Minibinder design against a putative isochorismatase family protein

This site on a putative isochorismatase family protein posed a problem of mixed chemistry. Across its helices and loops, acidic and basic side chains lay among nonpolar ones and exposed backbone groups, so a binder had to cover greasy surface while giving partners to the polar groups it buried. All structures and outcomes here were a structure prediction model's assessment of the interface, and none was measured in a laboratory.

Target sequence: MEKTALLIIDMQNDFVLEGRPLKVAGARLVIPKIQAVLGEFRKRSLPVFHVLRVHRADGSDVEITRQDLFRKSPFAVEGTPGAAVIGELEPRSGEYILTKTRMSAFIGTELDLMLRTLGVTRLFVCGIQTPNCIRTTVFDGIAYNYPVVLVDDATGASSEEVHRANVRDMQNIGVRIAKAADVPGLLD

Starting binder: GIDIKFPLDDQDDARKAEAEIEKLASKNGLTDKQITPVVIEVMKKKPKSEKEFYDYLDKLIEKYK

Predicted starting complex, target first:
């Protein structure tokens, strides 16, 4: 018997809305497919993790390659609207908020502990951005011996070429690639 | 006209359509949060022509003002 959890990565105002330093072009385009996948998990009362990058206002937890950017234009700051999940994906009571300070949802977080405690044995991943937080989370998930299903059309990058290349790399290491439309069959 | 192929099956065309939506919606006073549902509705509609795209977009901009 396989218990599946959904990870929705970085669907936050600072990464989706215009005018933000780390806005992902095309992030809005994947929202309908994420909504569809989320609906299937909610229907089945399966675990949902809203995975959010959240930084201290003073930047003390920002990785070295982004410290200068953060100093000039703070992003995903704790307690601000920018760090919040977009309204179109509003978390419900009983769904998990998992905060991270790195691209991978596994690095420096409680994710693995929570998944083990809940008896989760398979991950579905969606959100943004394919080459960054998605890729690193998916690669770490495989490294922690979780089977991973990437929901291709519910994940996005700033260009289609970048998205395709990264999906190919993930598939080559054994990640299952699915469409949102396939999710009901994979969960039943 | 715009250099976008309908009904937006190609992701590059969908990205161009989103950029056009953002431009026109912002010009008409919609906030970033108001633009998001406009984009979603257009992508669900999948307009079949440039005319249908702009006609539908004009209606959505009025709806969300």
């Amino acid at each position: 018997m396989e218990k599946t959890a959904l990870l929705i990565i970085d669907m936050q105002n600072d990464f989706v809305l215009e005018g933000r330093p780390l806005k992902v072009a095309g992030a809005r385009l994947v929202i309908p497919k994420i909504q569809a996948v989320l609906g299937e998990f909610r229907k089945r009362s399966l675990p949902v993790f809203h995975v959010l990058r959240v930084h201290r206002a003073d930047g003390s937890d920002v990785e070295i390659t982004r410290q200068d950017l953060f100093r000039k234009s703070p992003f995903a700051v704790e307690g601000t609207p920018g760090a919040a999940v977009i309204g179109e994906l509003e978390p419900r009571s009983g769904e998990y908020i998992l905060t991270k300070t790195r691209m991978s949802a596994f690095i420096g977080t409680e994710l693995d502990l929570m998944l083990r405690t809940l008896g989760v044995t398979r991950l579905f991943v969606c959100g943004i951005q394919t080459p960054n937080c998605i890729r690193t989370t998916v690669f770490d998930g495989i490294a922690y011996n979780y089977p991973v299903v990437l929901v291709d059309d519910a994940t996005g990058a700033s260009s289609e070429e970048v998205h395709r290349a990264n999906v190919r790399d993930m598939q080559n290491i054994g990640v299952r690639i699915a469409k949102a439309a396939d999710v009901p069959g994979l969960l039943d | 006209g715009i250099d976008i192929k309908f009904p937006l099956d190609d992701q590059d065309d969908a990205r161009k359509a989103e950029a056009e939506i953002e431009k026109l919606a912002s010009k008409n006073g919609l906030t970033d949060k108001q633009i998001t549902p406009v984009v979603i509705e257009v992508m669900k509609k999948k307009p079949k022509s440039e005319k249908e795209f702009y006609d539908y977009l004009d209606k959505l901009i009025e709806k969300y003002k």

The 65-residue binder started with two helices against the site. From helix 1, its Arg15, Glu18 and Glu22 formed salt bridges with the target's Glu160, Arg28 and Lys23. Helix 2 lay along the target's Arg28, Leu29, Ile31 and Pro32. A script chose the changes, all in the binder, and each variant was built on and compared with the running best.

1. Lys33Leu/Met43Glu was predicted to weaken binding greatly. The binder's Lys33 had only grazed the target's Asn13, Leu17 and Glu88, while its Met43 had rested on the target's Leu29. The variant had no reliable placement. Putting a carboxylate against leucine was a plausible cost, though neither change was tested alone. The starting design remained the running best.

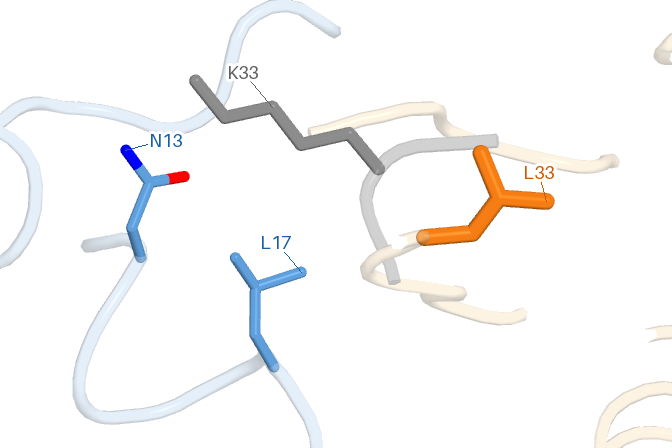
Lys33Leu near target Asn13 and Leu17, overlaid on the earlier pose, with the old side chain gray, the new one orange and target residues blue. Each close-up shows one of several predicted models, with close polar atoms joined by dashes; the description keeps to bonds found in a majority of the models.

2. Ile2Glu/Gln11Met/Pro37Ala/Ser49Thr was predicted to strengthen binding. Like glutamine, the binder's Met11 lay against target Glu160, but it also reached target Leu29, as the binder's Ala14 now did. Ala37 in the binder may have suited helix 2 better than proline, and loop positions 2 and 49 made no lasting target contact. Some contacts went, including the salt bridge from binder Glu18 to target Arg28. No single change could be credited, and all four were carried forward.

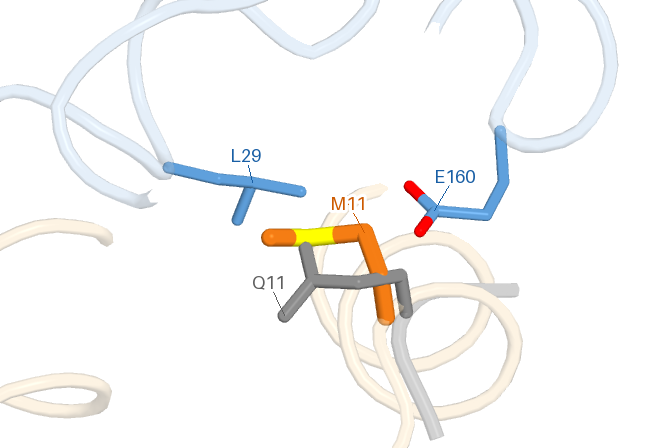
Gln11Met with target Leu29 and Glu160.

3. Arg15Phe/Lys44Arg was predicted to impair binding. The binder's Arg15 had hydrogen-bonded to the backbone of target Ala157 and Ser158. Phenylalanine spread over the target's Ala25, Gly26, Leu29, Ser158 and Ser159, but its ring could not supply those bonds, which may have outweighed the added packing. Binder Arg44 kept lysine's contacts with target Pro32 and Gln35. Both changes were dropped.

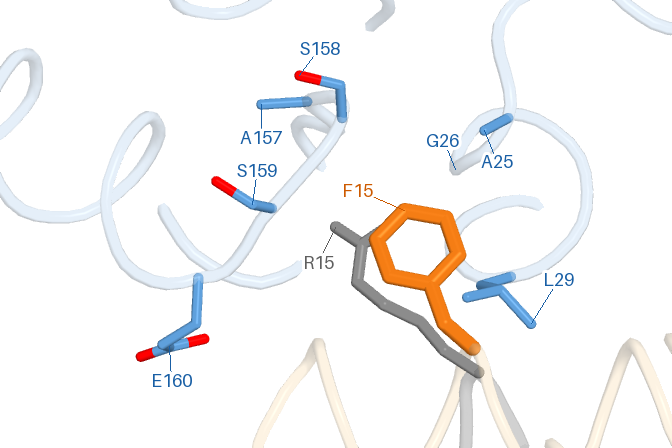
Arg15Phe among target Ala25, Gly26, Leu29 and Ala157 to Glu160.

4. With Arg15Lys/Glu22Arg/Lys33Gln/Ala37His, predicted binding weakened sharply. The model could not place the binder with confidence. Its Glu22 had formed salt bridges with the target's Lys23 and Arg28, so arginine there probably turned attraction into repulsion. Lysine at binder position 15 kept the charge but lacked arginine's broad hydrogen-bonding group, and positions 33 and 37 had been peripheral. Variant 2 stayed the running best.

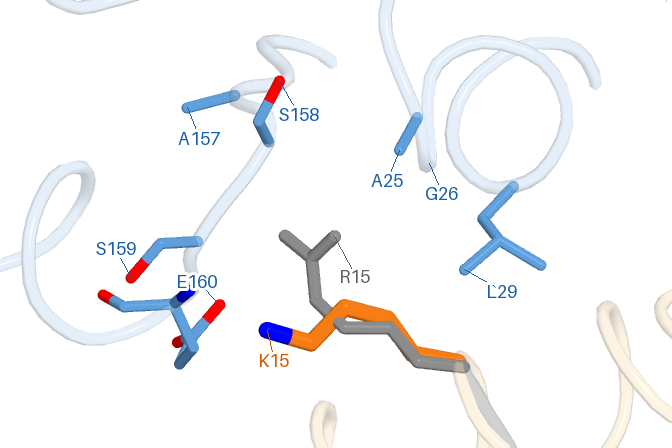
Arg15Lys overlaid on the earlier pose, near target Leu29 and Ala157 to Glu160.

5. Ala14Lys/Ala37Leu was predicted to improve binding. Neither new side chain explained this directly: binder Lys14 only brushed target Leu29, on which alanine had packed, and binder Leu37 had no lasting target contact. Helix 1 appeared to settle differently. Its Asp12 gained a hydrogen bond to the backbone of target Glu160, and its Arg15 packed against target Ala25 and Ser158 while losing the backbone bond to the latter. Binder Met11 left target Leu29. This variant became the running best.

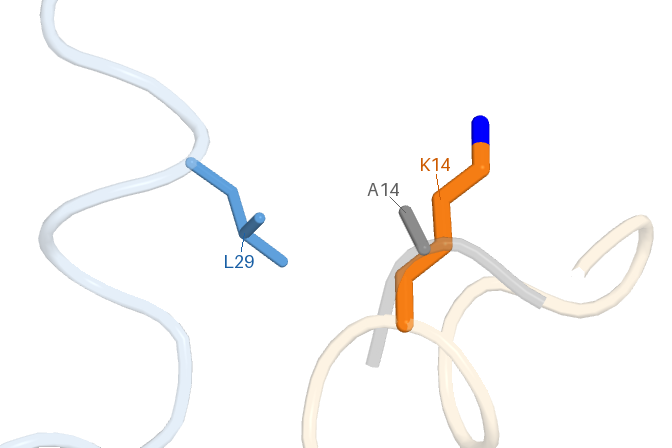
Ala14Lys beside target Leu29.

6. Lys14Arg/Arg15Tyr was predicted to impair binding severely. Binder position 14 still just skimmed target Leu29. The binder's Tyr15 kept a hydrogen bond to the backbone of target Ala157 and packed on target Leu29, but lost arginine's salt bridge with target Glu160 and its contact with Ala25. This suggested that a hydrogen bond and a ring could not replace the charged group. The pair was discarded.

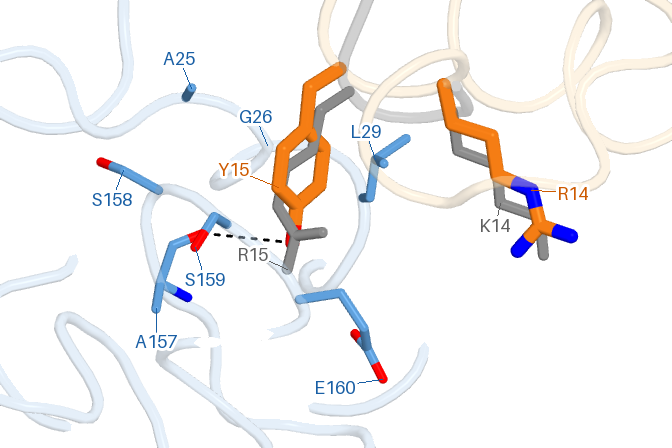
Arg15Tyr and Lys14Arg with target Ala25, Leu29, Ala157 and Glu160.

7. Thr36Asn/Met43Val was also predicted to weaken binding greatly. The binder's Thr36 had hydrogen-bonded to target Arg28 and Glu88 and packed on target Ile31. Asparagine, though polar, merely rested against Glu88. The short valine at binder position 43 scarcely reached target Leu29, which methionine had covered. Either loss could have loosened helix 2, and neither change was kept.

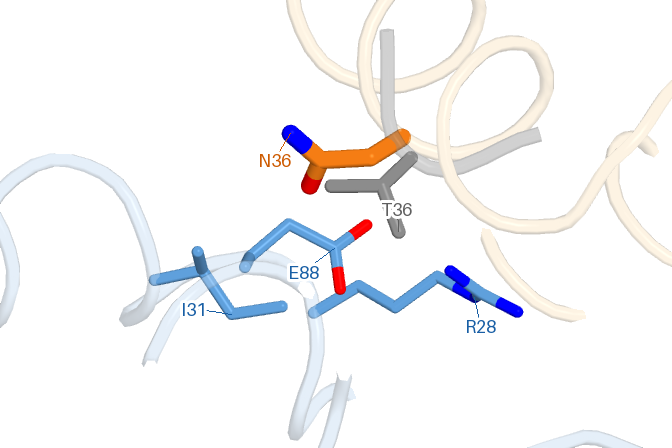
Thr36Asn with target Arg28, Ile31 and Glu88.

8. Arg15Phe/Glu18Tyr brought a large predicted weakening of binding. No dependable pose emerged. The binder's Glu18 had paired with target Lys23 and hydrogen-bonded to the backbone of target Gly26 and Arg28, a role suited to a compact carboxylate. Together with the loss of binder Arg15, this probably stripped helix 1 of its main polar anchors. Variant 5 remained the running best.

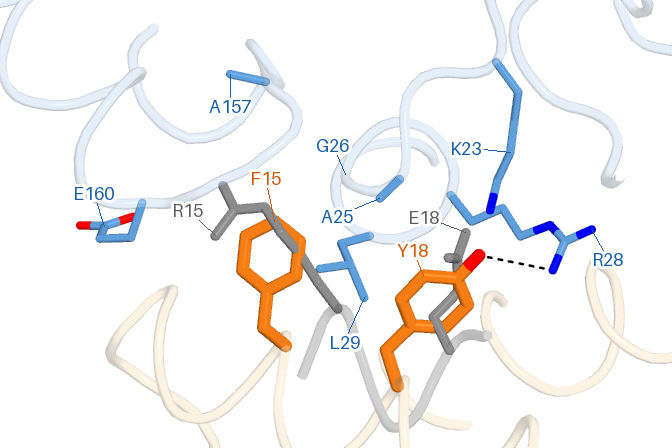
Arg15Phe and Glu18Tyr with target Lys23, Gly26, Arg28, Ala157 and Glu160.

9. Thr36Leu/Ile40Lys was predicted to impair binding heavily. The binder's position became uncertain. Leucine lacked the hydroxyl with which binder Thr36 had linked target Arg28 and Glu88, and lysine put a charge where binder Ile40 had lain on the nonpolar ring of target Pro32. Both were plausible mismatches, and both were dropped.

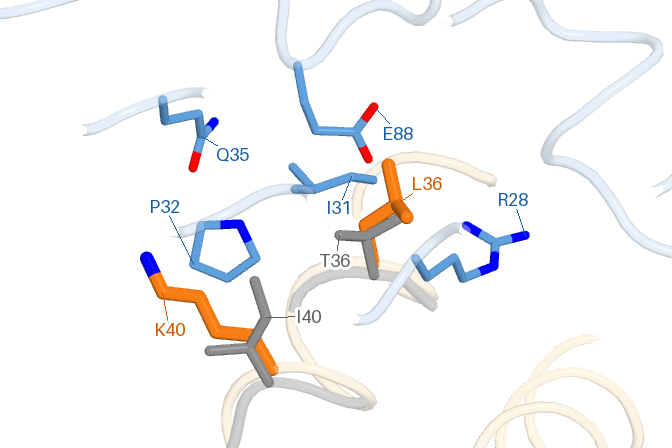
Thr36Leu and Ile40Lys overlaid on the earlier pose, near target Arg28, Pro32 and Glu88.

10. For Asp12Phe/Arg15His/Glu18Pro/Lys33Ile, the prediction was much weaker binding. There was no trustworthy pose to inspect. The binder's Asp12, Arg15 and Glu18 had all hydrogen-bonded to target backbone, whereas its Lys33 had only lain against target Gly87. Besides removing those bonding side chains, the variant put a proline into helix 1, possibly distorting it. The running best was unchanged.

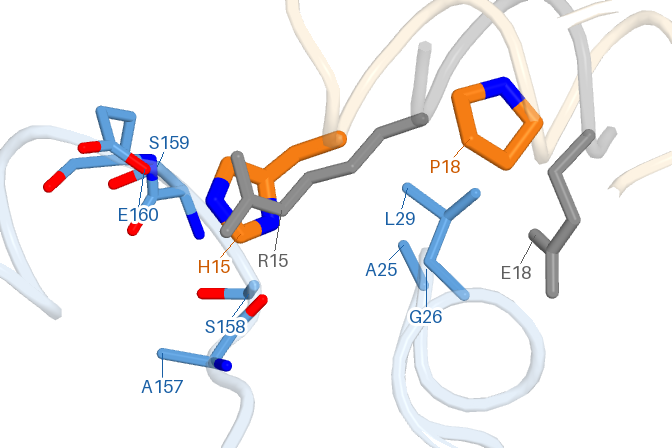
Arg15His and Glu18Pro with target Gly26, Leu29, Ala157 and Glu160.

11. Met11Glu/Arg15Phe/Glu22Phe/Thr36Leu was predicted to weaken binding markedly. The model found no convincing arrangement. Glutamate at binder position 11 would have faced the like charge of target Glu160, and the other changes replaced polar partners of the target's Glu160, Lys23, Arg28 and Glu88 with hydrocarbon. Their separate costs were unknown, and none was retained.

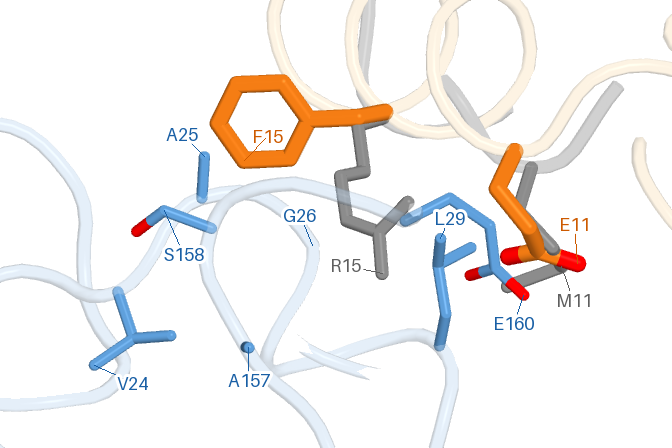
Arg15Phe and Met11Glu overlaid on the earlier pose, near target Leu29, Ala157 and Glu160.

12. Leu24Ile/Leu37Ala was predicted to strengthen binding. Neither position, in helix 1 and helix 2 respectively, touched the target steadily before or after, so the contacts offered no explanation. An effect on the binder's own packing was possible. The variant became the running best, with position 37 back at alanine.

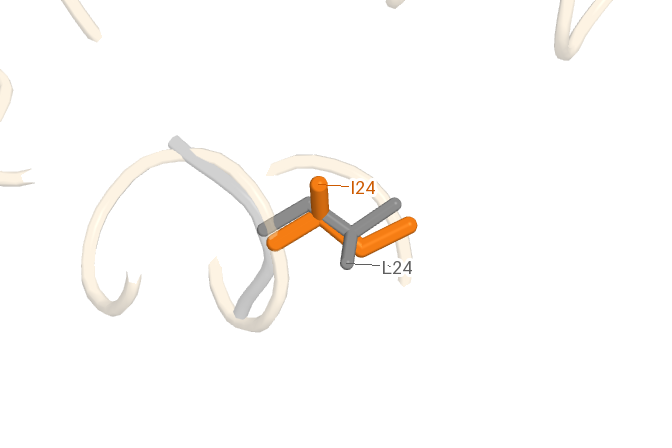
Leu24Ile, with no target residue close enough to be drawn.

13. Glu18Tyr/Asp32Phe was predicted to impair binding greatly. No reliable complex was obtained. The binder's Glu18 had engaged target Lys23 and the backbone from Gly26 to Arg28, and a bulky neutral ring probably could not do the same. Binder Asp32 had lain on target Leu17, close to the target's own Glu18, but removing that like-charge pairing did not rescue the variant. Neither change was kept.

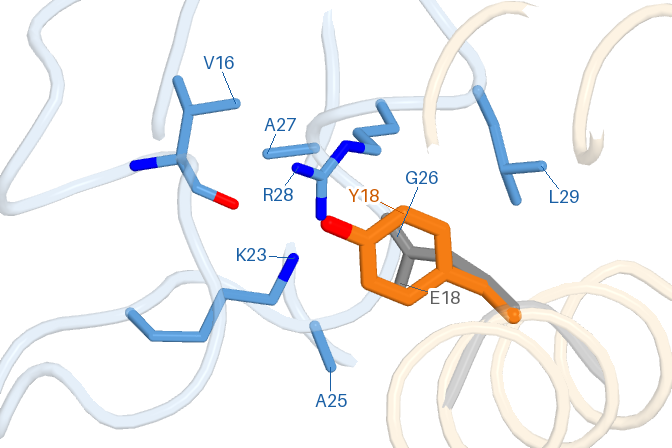
Glu18Tyr overlaid on the earlier pose, near target Lys23 and Gly26 to Leu29.

14. Met11Tyr/Lys33His led to far weaker predicted binding. The binder's Tyr11 added packing on target Leu29 and still touched Glu160, while binder His33 grazed target Glu88 as lysine had. However, binder Arg15 lost both its packing and its salt bridge with target Glu160. The larger ring may have disturbed that neighbouring pair. Variant 12 stayed the running best.

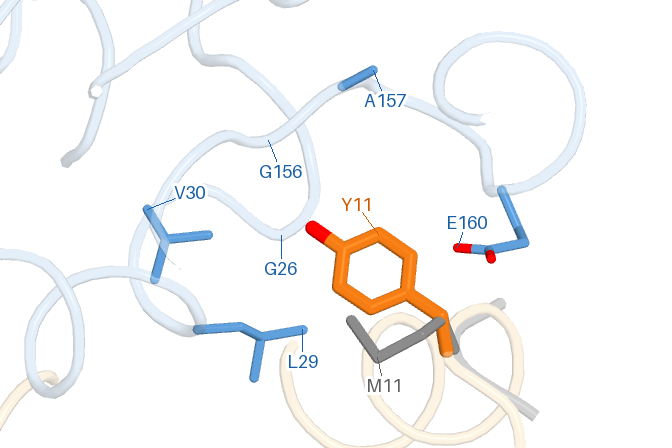
Met11Tyr with target Leu29, Ala157 and Glu160.

15. Met11Trp/Arg15Ile/Glu18Asp/Asp32Arg was predicted to weaken binding severely. The binder could not be confidently positioned. Isoleucine removed the polar contacts of binder Arg15, and aspartate may have been too short to reach the target's Lys23 and loop backbone. Tryptophan added bulk beside target Glu160, and arginine brought a positive charge near target Arg28. The effects could not be separated, and the changes were dropped.

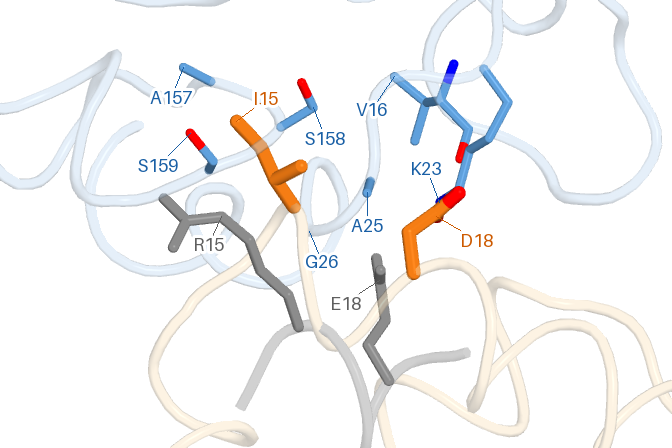
Arg15Ile and Glu18Asp overlaid on the earlier pose, near target Lys23, Gly26 and Ala157.

The best design overall was variant 12, which differed from the start by Ile2Glu/Gln11Met/Ala14Lys/Leu24Ile/Pro37Ala/Ser49Thr. Its interface was modelled with confidence, and it was predicted to bind far more strongly than the starting design.

Final binder: GEDIKFPLDDMDDKRKAEAEIEKIASKNGLTDKQITAVVIEVMKKKPKTEKEFYDYLDKLIEKYK

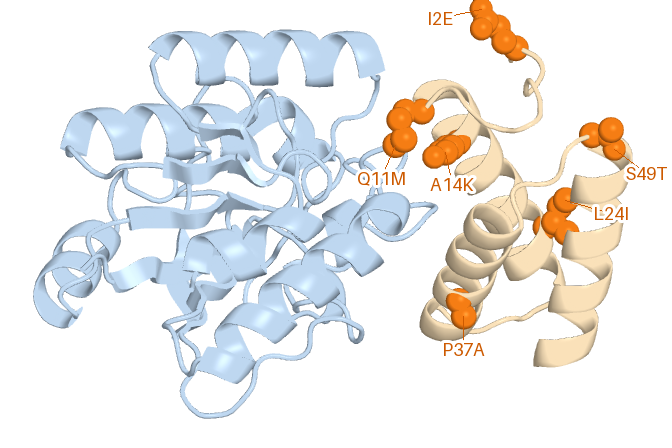
The final complex, with the target pale blue, the binder pale orange and side chains that differ from the start as orange spheres.

The predictions favored a binder that matched this target's polar groups closely, although changes always came in combinations and each position's role was inferred. On helix 1, that meant arginine at 15 for target Glu160 and the Ala157 backbone, glutamate at 18 for target Lys23 and the Gly26 to Arg28 backbone, and glutamate at 22 for target Lys23 and Arg28. Binder Asp12 and a flexible, neutral Met11 completed the contact with target Glu160. On helix 2, they favored Asp32 beside target Leu17, Thr36 linking target Arg28 and Glu88, and nonpolar Ile35, Val39, Ile40 and Met43 over the target's Arg28, Pro32 and Leu29. The predicted gains came from changes around these anchors. The predictions argued against trading the polar anchors for rings or hydrocarbon, placing like charges face to face, adding bulk at binder position 11, and shortening or charging the side chains that covered the target's Leu29 and Pro32.